Side-chain changes in a minibinder for nucleoid-associated protein CAY53_04355

A leucine in a loop, just ahead of a short strand, was the most distinctive residue of the site on CAY53_04355, a bacterial nucleoid-associated protein. The starting design, a 68-residue minibinder, met both its hydrophobic side chain and its polar backbone.

Target sequence: MPPPWTASTATCRRKTTNNPKRGPIMDMMNLMKQAQQLQQNLKSMQEELADREVTGTAGAGMVTATFNGRIELVGLHIDPELITPANARMLGDLLSAAVNDGLGKAKDMAKSEMGRLTGGINIPGLF

Starting binder sequence: MSEIIRFLNKVIKKILEENPDDSDPELRRRIAKKVGRKVAEALAKFAENPEYSDADAEADFDKALKAL

All structures here were predicted, and every gain or loss in binding was computed from their interfaces rather than measured.

That leucine was target Leu73. From the binder's first helix, Ile5, Leu8 and Asn9 gathered around it, with Asn9 hydrogen bonding to its backbone, while Ile12 and Leu16 rested on target Phe67 and Ile71, respectively. From the second helix, Arg28 hydrogen bonded to target Asn100, and Val39 and Ala40 met Leu95 and Leu91 along the same target helix. Binder Ala44 and Glu48 lay against Pro85 in a target loop. Each step made one change to the current lead, the best design up to that point.

The first step changed binder leucine 8 to lysine and gave a predicted loss. The leucine had rested against target Leu73, whereas the variant could not be placed on the target with confidence. A charged group was probably a poor neighbour for that hydrophobic side chain. The starting design remained the current lead.

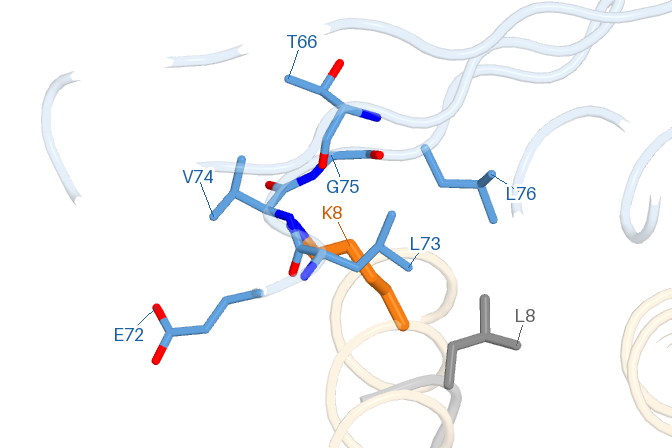
Leucine 8 to lysine, laid onto the earlier design's pose, with the old side chain gray, the new one orange and target residues including Glu72, Leu73 and Leu76 blue. In every panel, a dashed line is a polar contact in that particular model; only those that persist from model to model count as bonds in the text.

Changing lysine 13 to arginine, further along the first helix, brought a predicted gain. The lysine had no consistent partner on the target, but the arginine hydrogen bonded to the backbone of target Ile71. Its broad guanidinium group, rich in hydrogen bond donors, may have reached this loop more easily. Arg13 was carried forward.

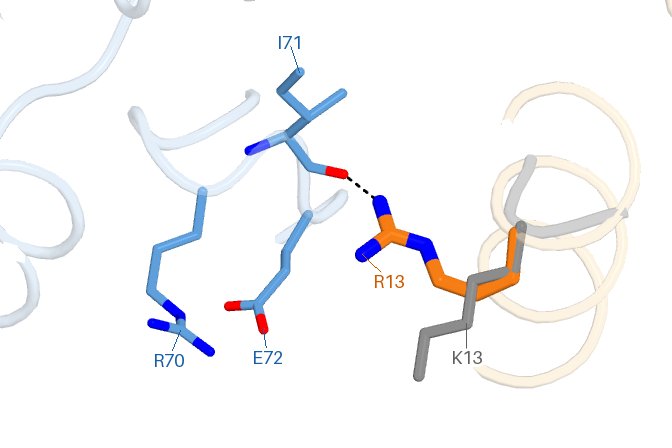
Lysine 13 to arginine, beside target Arg70, Ile71 and Glu72.

In the second helix, leucine 43 to threonine produced a large predicted loss and was set aside. The leucine had touched target Leu91, and without it the model found no reliable arrangement for the complex. Threonine is shorter, more polar and less suited to a helix, so it plausibly failed to cover this hydrophobic spot.

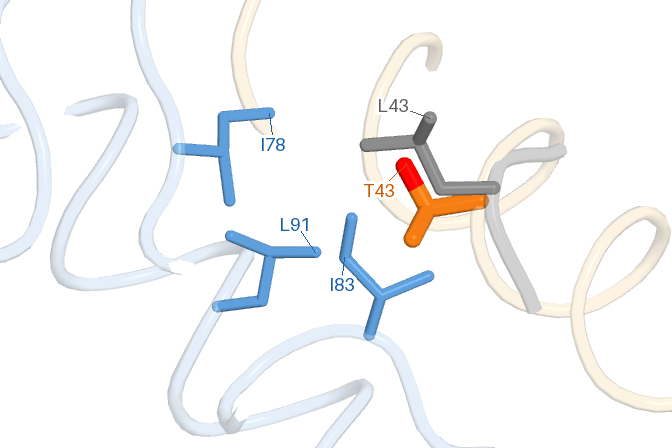
Leucine 43 to threonine, with target Ile78, Ile83 and Leu91.

Leucine 8 to glutamate came out as a large predicted loss. Where the leucine had met target Leu73, there was again no trustworthy placement to inspect. Since both a positive and a negative residue had fared poorly here, the likely trouble was charge of either sign beside a hydrophobic surface. Leu8 stayed.

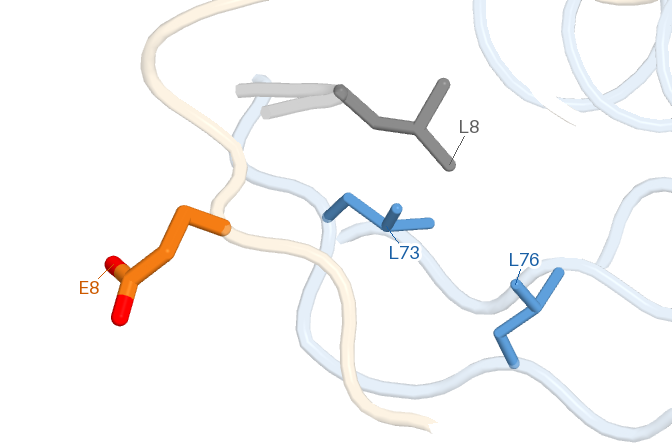
Leucine 8 to glutamate, laid onto the earlier design's pose, with target Leu73 and Leu76.

The next step, arginine 28 to lysine, led to a predicted loss. In the current lead, this second-helix arginine lay against target Leu103, close to the like charge of target Lys107. Lysine kept the positive charges near each other but gave up the Leu103 contact, and binder Ile5 also came away from target Leu73. It seemed to retain the cost of arginine without the compensating packing, and Arg28 was kept.

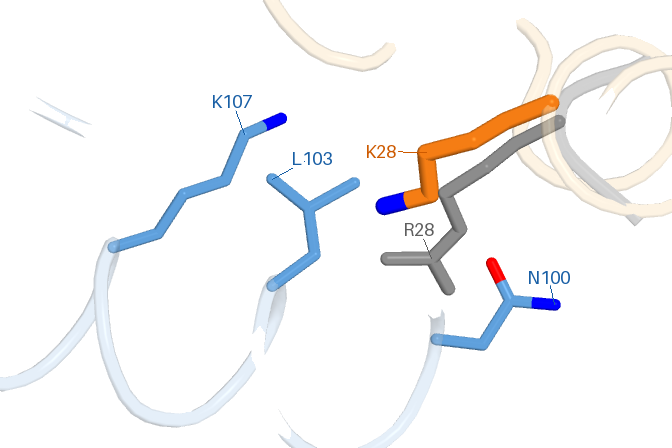
Arginine 28 to lysine, near target Asn100, Leu103 and Lys107.

With alanine 40 to asparagine, the result was a large predicted loss. The alanine had sat against Ala88 and Leu91 on the target helix, while the variant's position on the target was uncertain. A spot that suited a methyl group may have offered neither room nor hydrogen bond partners for an amide. The current lead was unchanged.

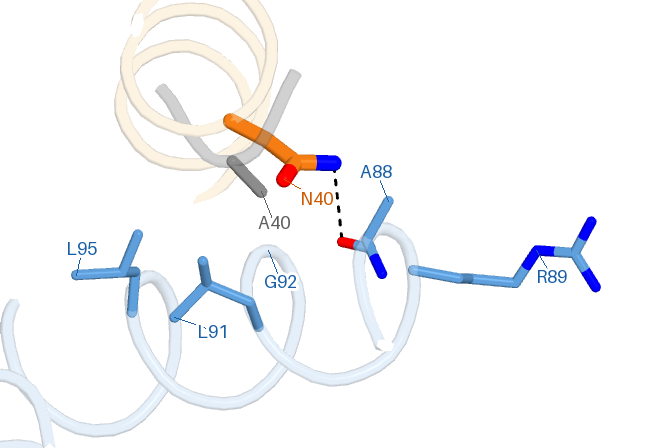
Alanine 40 to asparagine, among target Ala88, Arg89, Leu91, Gly92 and Leu95.

Lysine 33 to glutamate registered a predicted loss and was dropped. The backbone of this second-helix lysine had hydrogen bonded to target Ser96, which the glutamate only grazed. Elsewhere, the salt bridge from binder Asp22 to target Lys107 disappeared, and binder Arg28 was no longer near that lysine. Repulsion from nearby target Asp93 could have loosened this part of the interface.

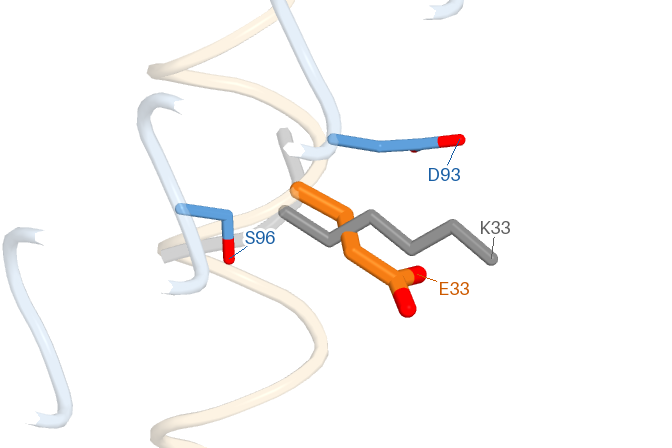
Lysine 33 to glutamate, opposite target Asp93 and Ser96.

Back in the first helix, asparagine 9 to isoleucine caused a large predicted loss. The asparagine had both touched target Leu73 and hydrogen bonded to its backbone, and the variant yielded no dependable model of the complex. An isoleucine side chain cannot make that bond, which probably helped hold the helix in place. Asn9 was retained.

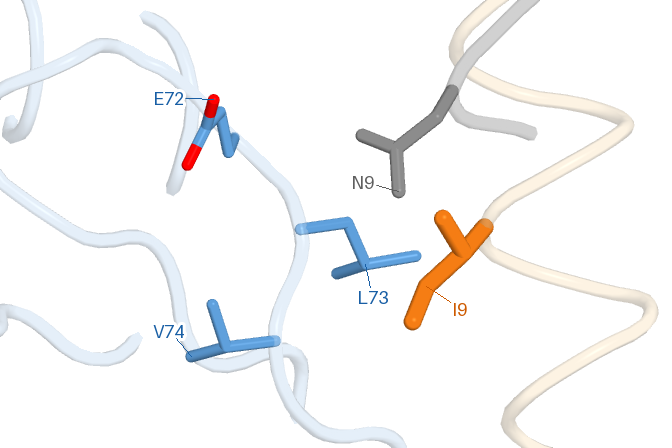
Asparagine 9 to isoleucine, laid onto the earlier design's pose, with target Glu72, Leu73 and Val74.

Changing alanine 44 to isoleucine yielded a predicted gain. The alanine had reached only target Pro85. Isoleucine kept that contact and spread across target Ile83, Thr84, Ala88 and Leu91, where the loop runs into the helix, and neighbouring binder Leu43 picked up target Ile78. The larger hydrophobic side chain appeared to fill space that alanine had left open. This variant became the current lead.

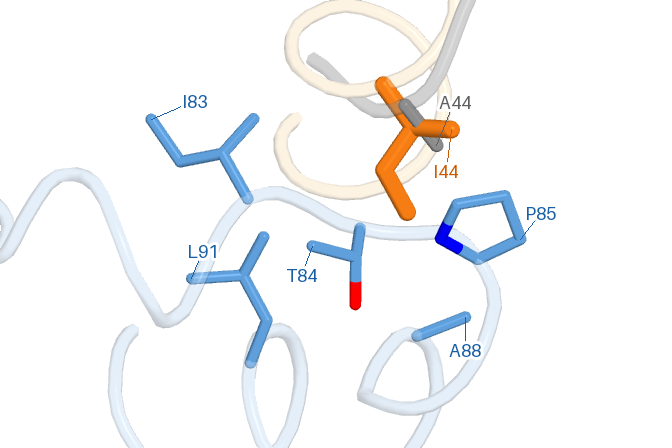
Alanine 44 to isoleucine, with target Ile83, Thr84, Pro85, Ala88 and Leu91.

Alanine 32 to leucine, earlier in the second helix, was a predicted gain as well. The alanine had only brushed target Ser96 and Asn100, whereas leucine settled against Val99 and Asn100. Binder Leu16 also came into contact with target Lys107, and binder Arg28 recovered the hydrogen bond to target Asn100 seen in the starting design. The added reach probably seated the binder more snugly along the target helix. Leu32 joined Arg13 and Ile44 in the current lead.

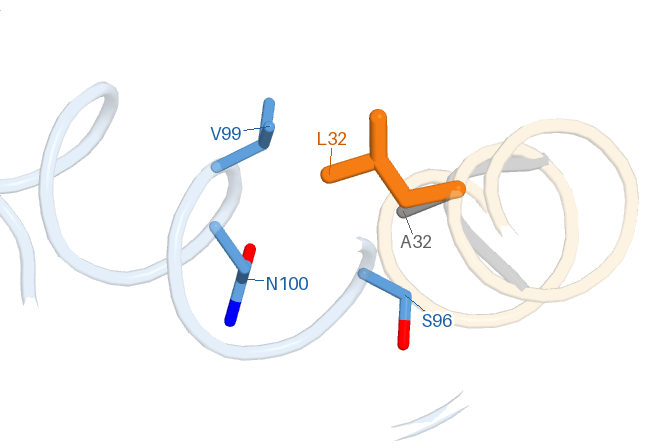
Alanine 32 to leucine, beside target Ser96, Val99 and Asn100.

Lysine 33 to glutamine left predicted binding about level. By now the lysine made only glancing contact with target Asp93 and Ser96, and glutamine kept a light touch on Ser96. The positive charge therefore seemed dispensable, suggesting that the earlier glutamate had suffered from its negative charge. The current lead kept Lys33.

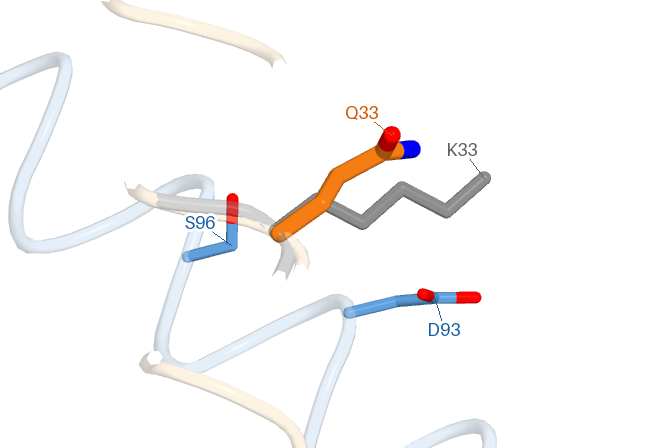
Lysine 33 to glutamine, with target Asp93 and Ser96.

At the same position, lysine 33 to arginine made no appreciable difference to the prediction. The faint contacts with target Asp93 and Ser96 gave way to a hydrogen bond from the binder's backbone to Ser96. Lysine had made that bond in an earlier design, so it was not particular to arginine. The change was not adopted.

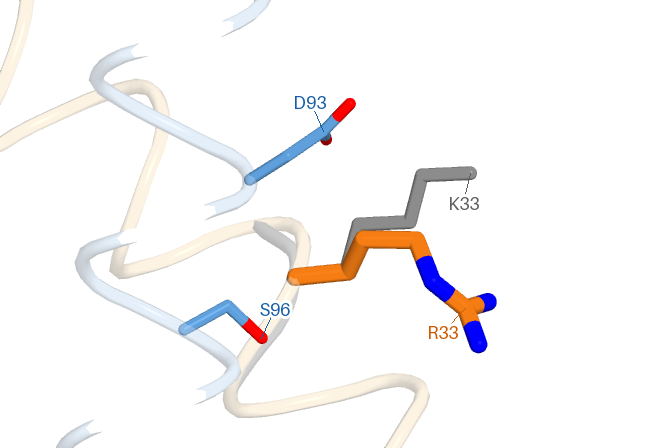
Lysine 33 to arginine, facing target Asp93 and Ser96.

Glutamate 3 to valine was predicted to be neutral and was not kept. Neither residue, near the start of the first helix, made lasting contact with the target. That probably explains why exchanging a charged side chain for a hydrophobic one mattered so little.

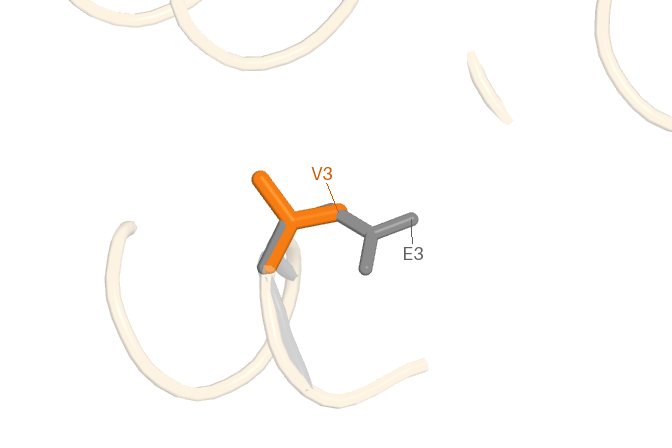
Glutamate 3 to valine, with no target residue close enough to be drawn.

Changing leucine 43 to methionine gave neither a predicted gain nor a loss. Leucine had contacted target Ile78, Ile83 and Leu91, and methionine traded Ile83 for Leu95 while holding the others. Set beside the threonine result, this suggested a need for a long hydrophobic side chain, with some freedom in its shape. Leu43 remained.

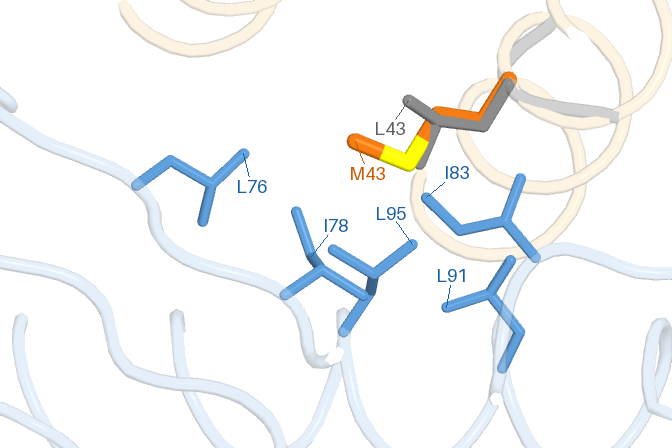
Leucine 43 to methionine, among target Leu76, Ile78, Ile83, Leu91 and Leu95.

After the change of leucine 8 to glycine, predicted binding stayed about the same. The leucine's contact with target Leu73 dwindled to a faint touch, so that packing apparently contributed little in the current lead. Lysine and glutamate had more likely done harm by adding charge than by removing leucine, although they were tried in earlier designs. Glycine was not carried forward.

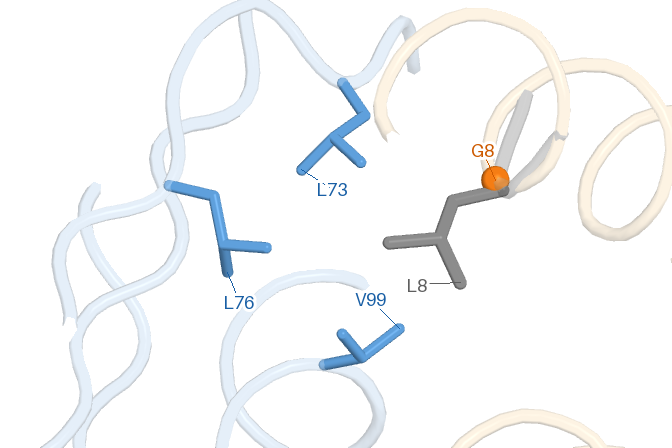
Leucine 8 to glycine, with target Leu73, Leu76 and Val99.

Methionine 1 to phenylalanine resulted in a large predicted loss. The methionine, just ahead of the first helix, had lain against Leu76 on the target strand, which phenylalanine scarcely reached. A rigid ring may have been unable to follow the path of the flexible chain, though this local difference hardly explains the size of the loss. Met1 stayed.

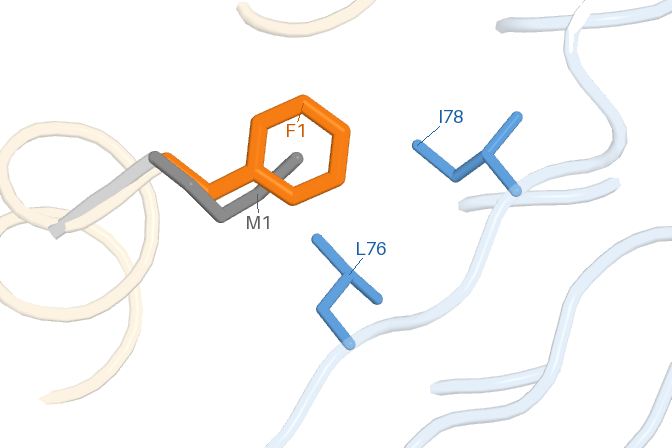
Methionine 1 to phenylalanine, near target Leu76 and Ile78.

For isoleucine 5 to tyrosine, the prediction was essentially unchanged. Isoleucine had touched target Leu73 and Gly75. Tyrosine kept both, extended to Val74 and Leu76, and hydrogen bonded to the Leu76 backbone. The contacts do not explain why this wider footprint brought no benefit, and the current lead retained Ile5.

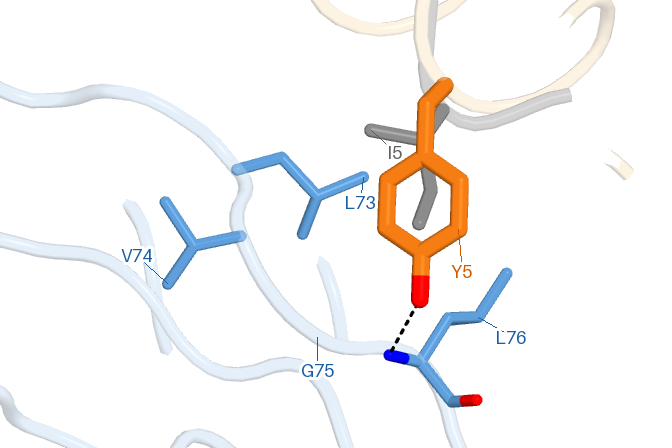
Isoleucine 5 to tyrosine, alongside target Leu73, Val74, Gly75 and Leu76.

Glutamate 48 to alanine had no clear predicted effect. The glutamate, late in the second helix, had leaned on target Pro85, while alanine made no persistent contact. With binder Ile44 also covering that proline, the glutamate was probably contributing little. The change was not taken up.

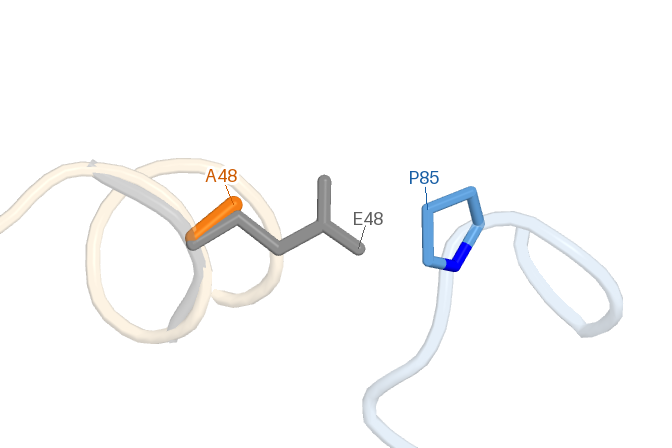
Glutamate 48 to alanine, beside target Pro85.

Asparagine 9 to isoleucine, now tried with Leu32 and Ile44 present, again gave a large predicted loss. The hydrogen bond to the target Leu73 backbone was gone, and the binder shifted, with isoleucine lying against target Leu73, Gly75 and Leu76. Binder Ile5 moved from target Leu73 to Leu76, and binder Ile12 gained target Leu73 and Val99. Meanwhile, binder Met1 and Leu8 lost target Leu76 and Leu73, respectively. The rearrangement supported the inference that the asparagine's bond set the position of the first helix.

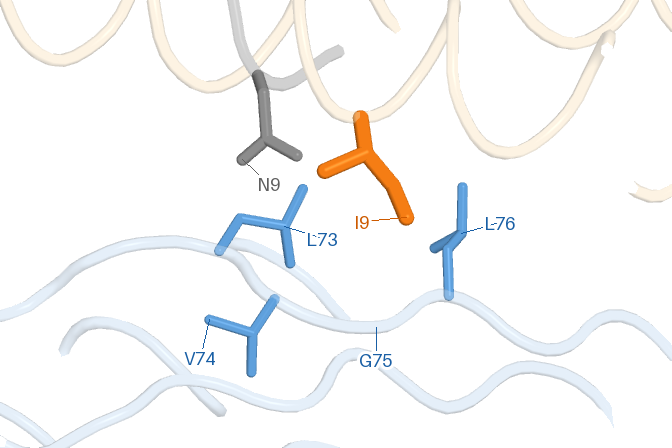
Asparagine 9 to isoleucine, with the old binder laid onto the new pose and target Leu73, Val74, Gly75 and Leu76 drawn.

The best design overall combined lysine 13 to arginine, alanine 32 to leucine and alanine 44 to isoleucine. It showed a large predicted gain over the starting design, and its interface was modelled with confidence.

Final binder sequence: MSEIIRFLNKVIRKILEENPDDSDPELRRRILKKVGRKVAEALIKFAENPEYSDADAEADFDKALKAL

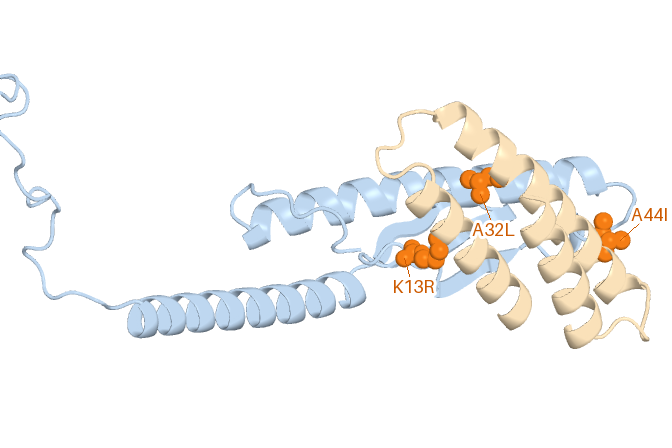
The whole final complex, with the target pale blue, the binder pale orange and the side chains that differ from the start as orange spheres.

Against this target, the predictions favored a binder that offered hydrogen bonds to the backbone of the Ile71 to Leu73 loop and hydrophobic side chains to the adjoining helix and the loop leading into it. On the binder's first helix, that meant asparagine at 9 and arginine at 13, with methionine at 1 reaching target Leu76. On the second, it meant arginine at 28 by target Asn100 and Leu103, leucine at 32 against target Val99, a small alanine at 40, leucine or methionine at 43, and isoleucine at 44 between target Ile83 and Leu91. Binder Ile12, Leu16 and Val39 supplied further hydrophobic contact and Asp22 a salt bridge, but none of these was varied.

The predictions left some freedom at binder positions 3, 5 and 48, and tolerated glycine at 8 and glutamine or arginine at 33. They disfavored either charge at 8, a negative charge at 33, lysine at 28, phenylalanine at 1, a larger polar residue at 40 and a short polar one at 43. In both designs where it was tried, they also strongly disfavored replacing the hydrogen-bonding asparagine at 9 with hydrophobic isoleucine.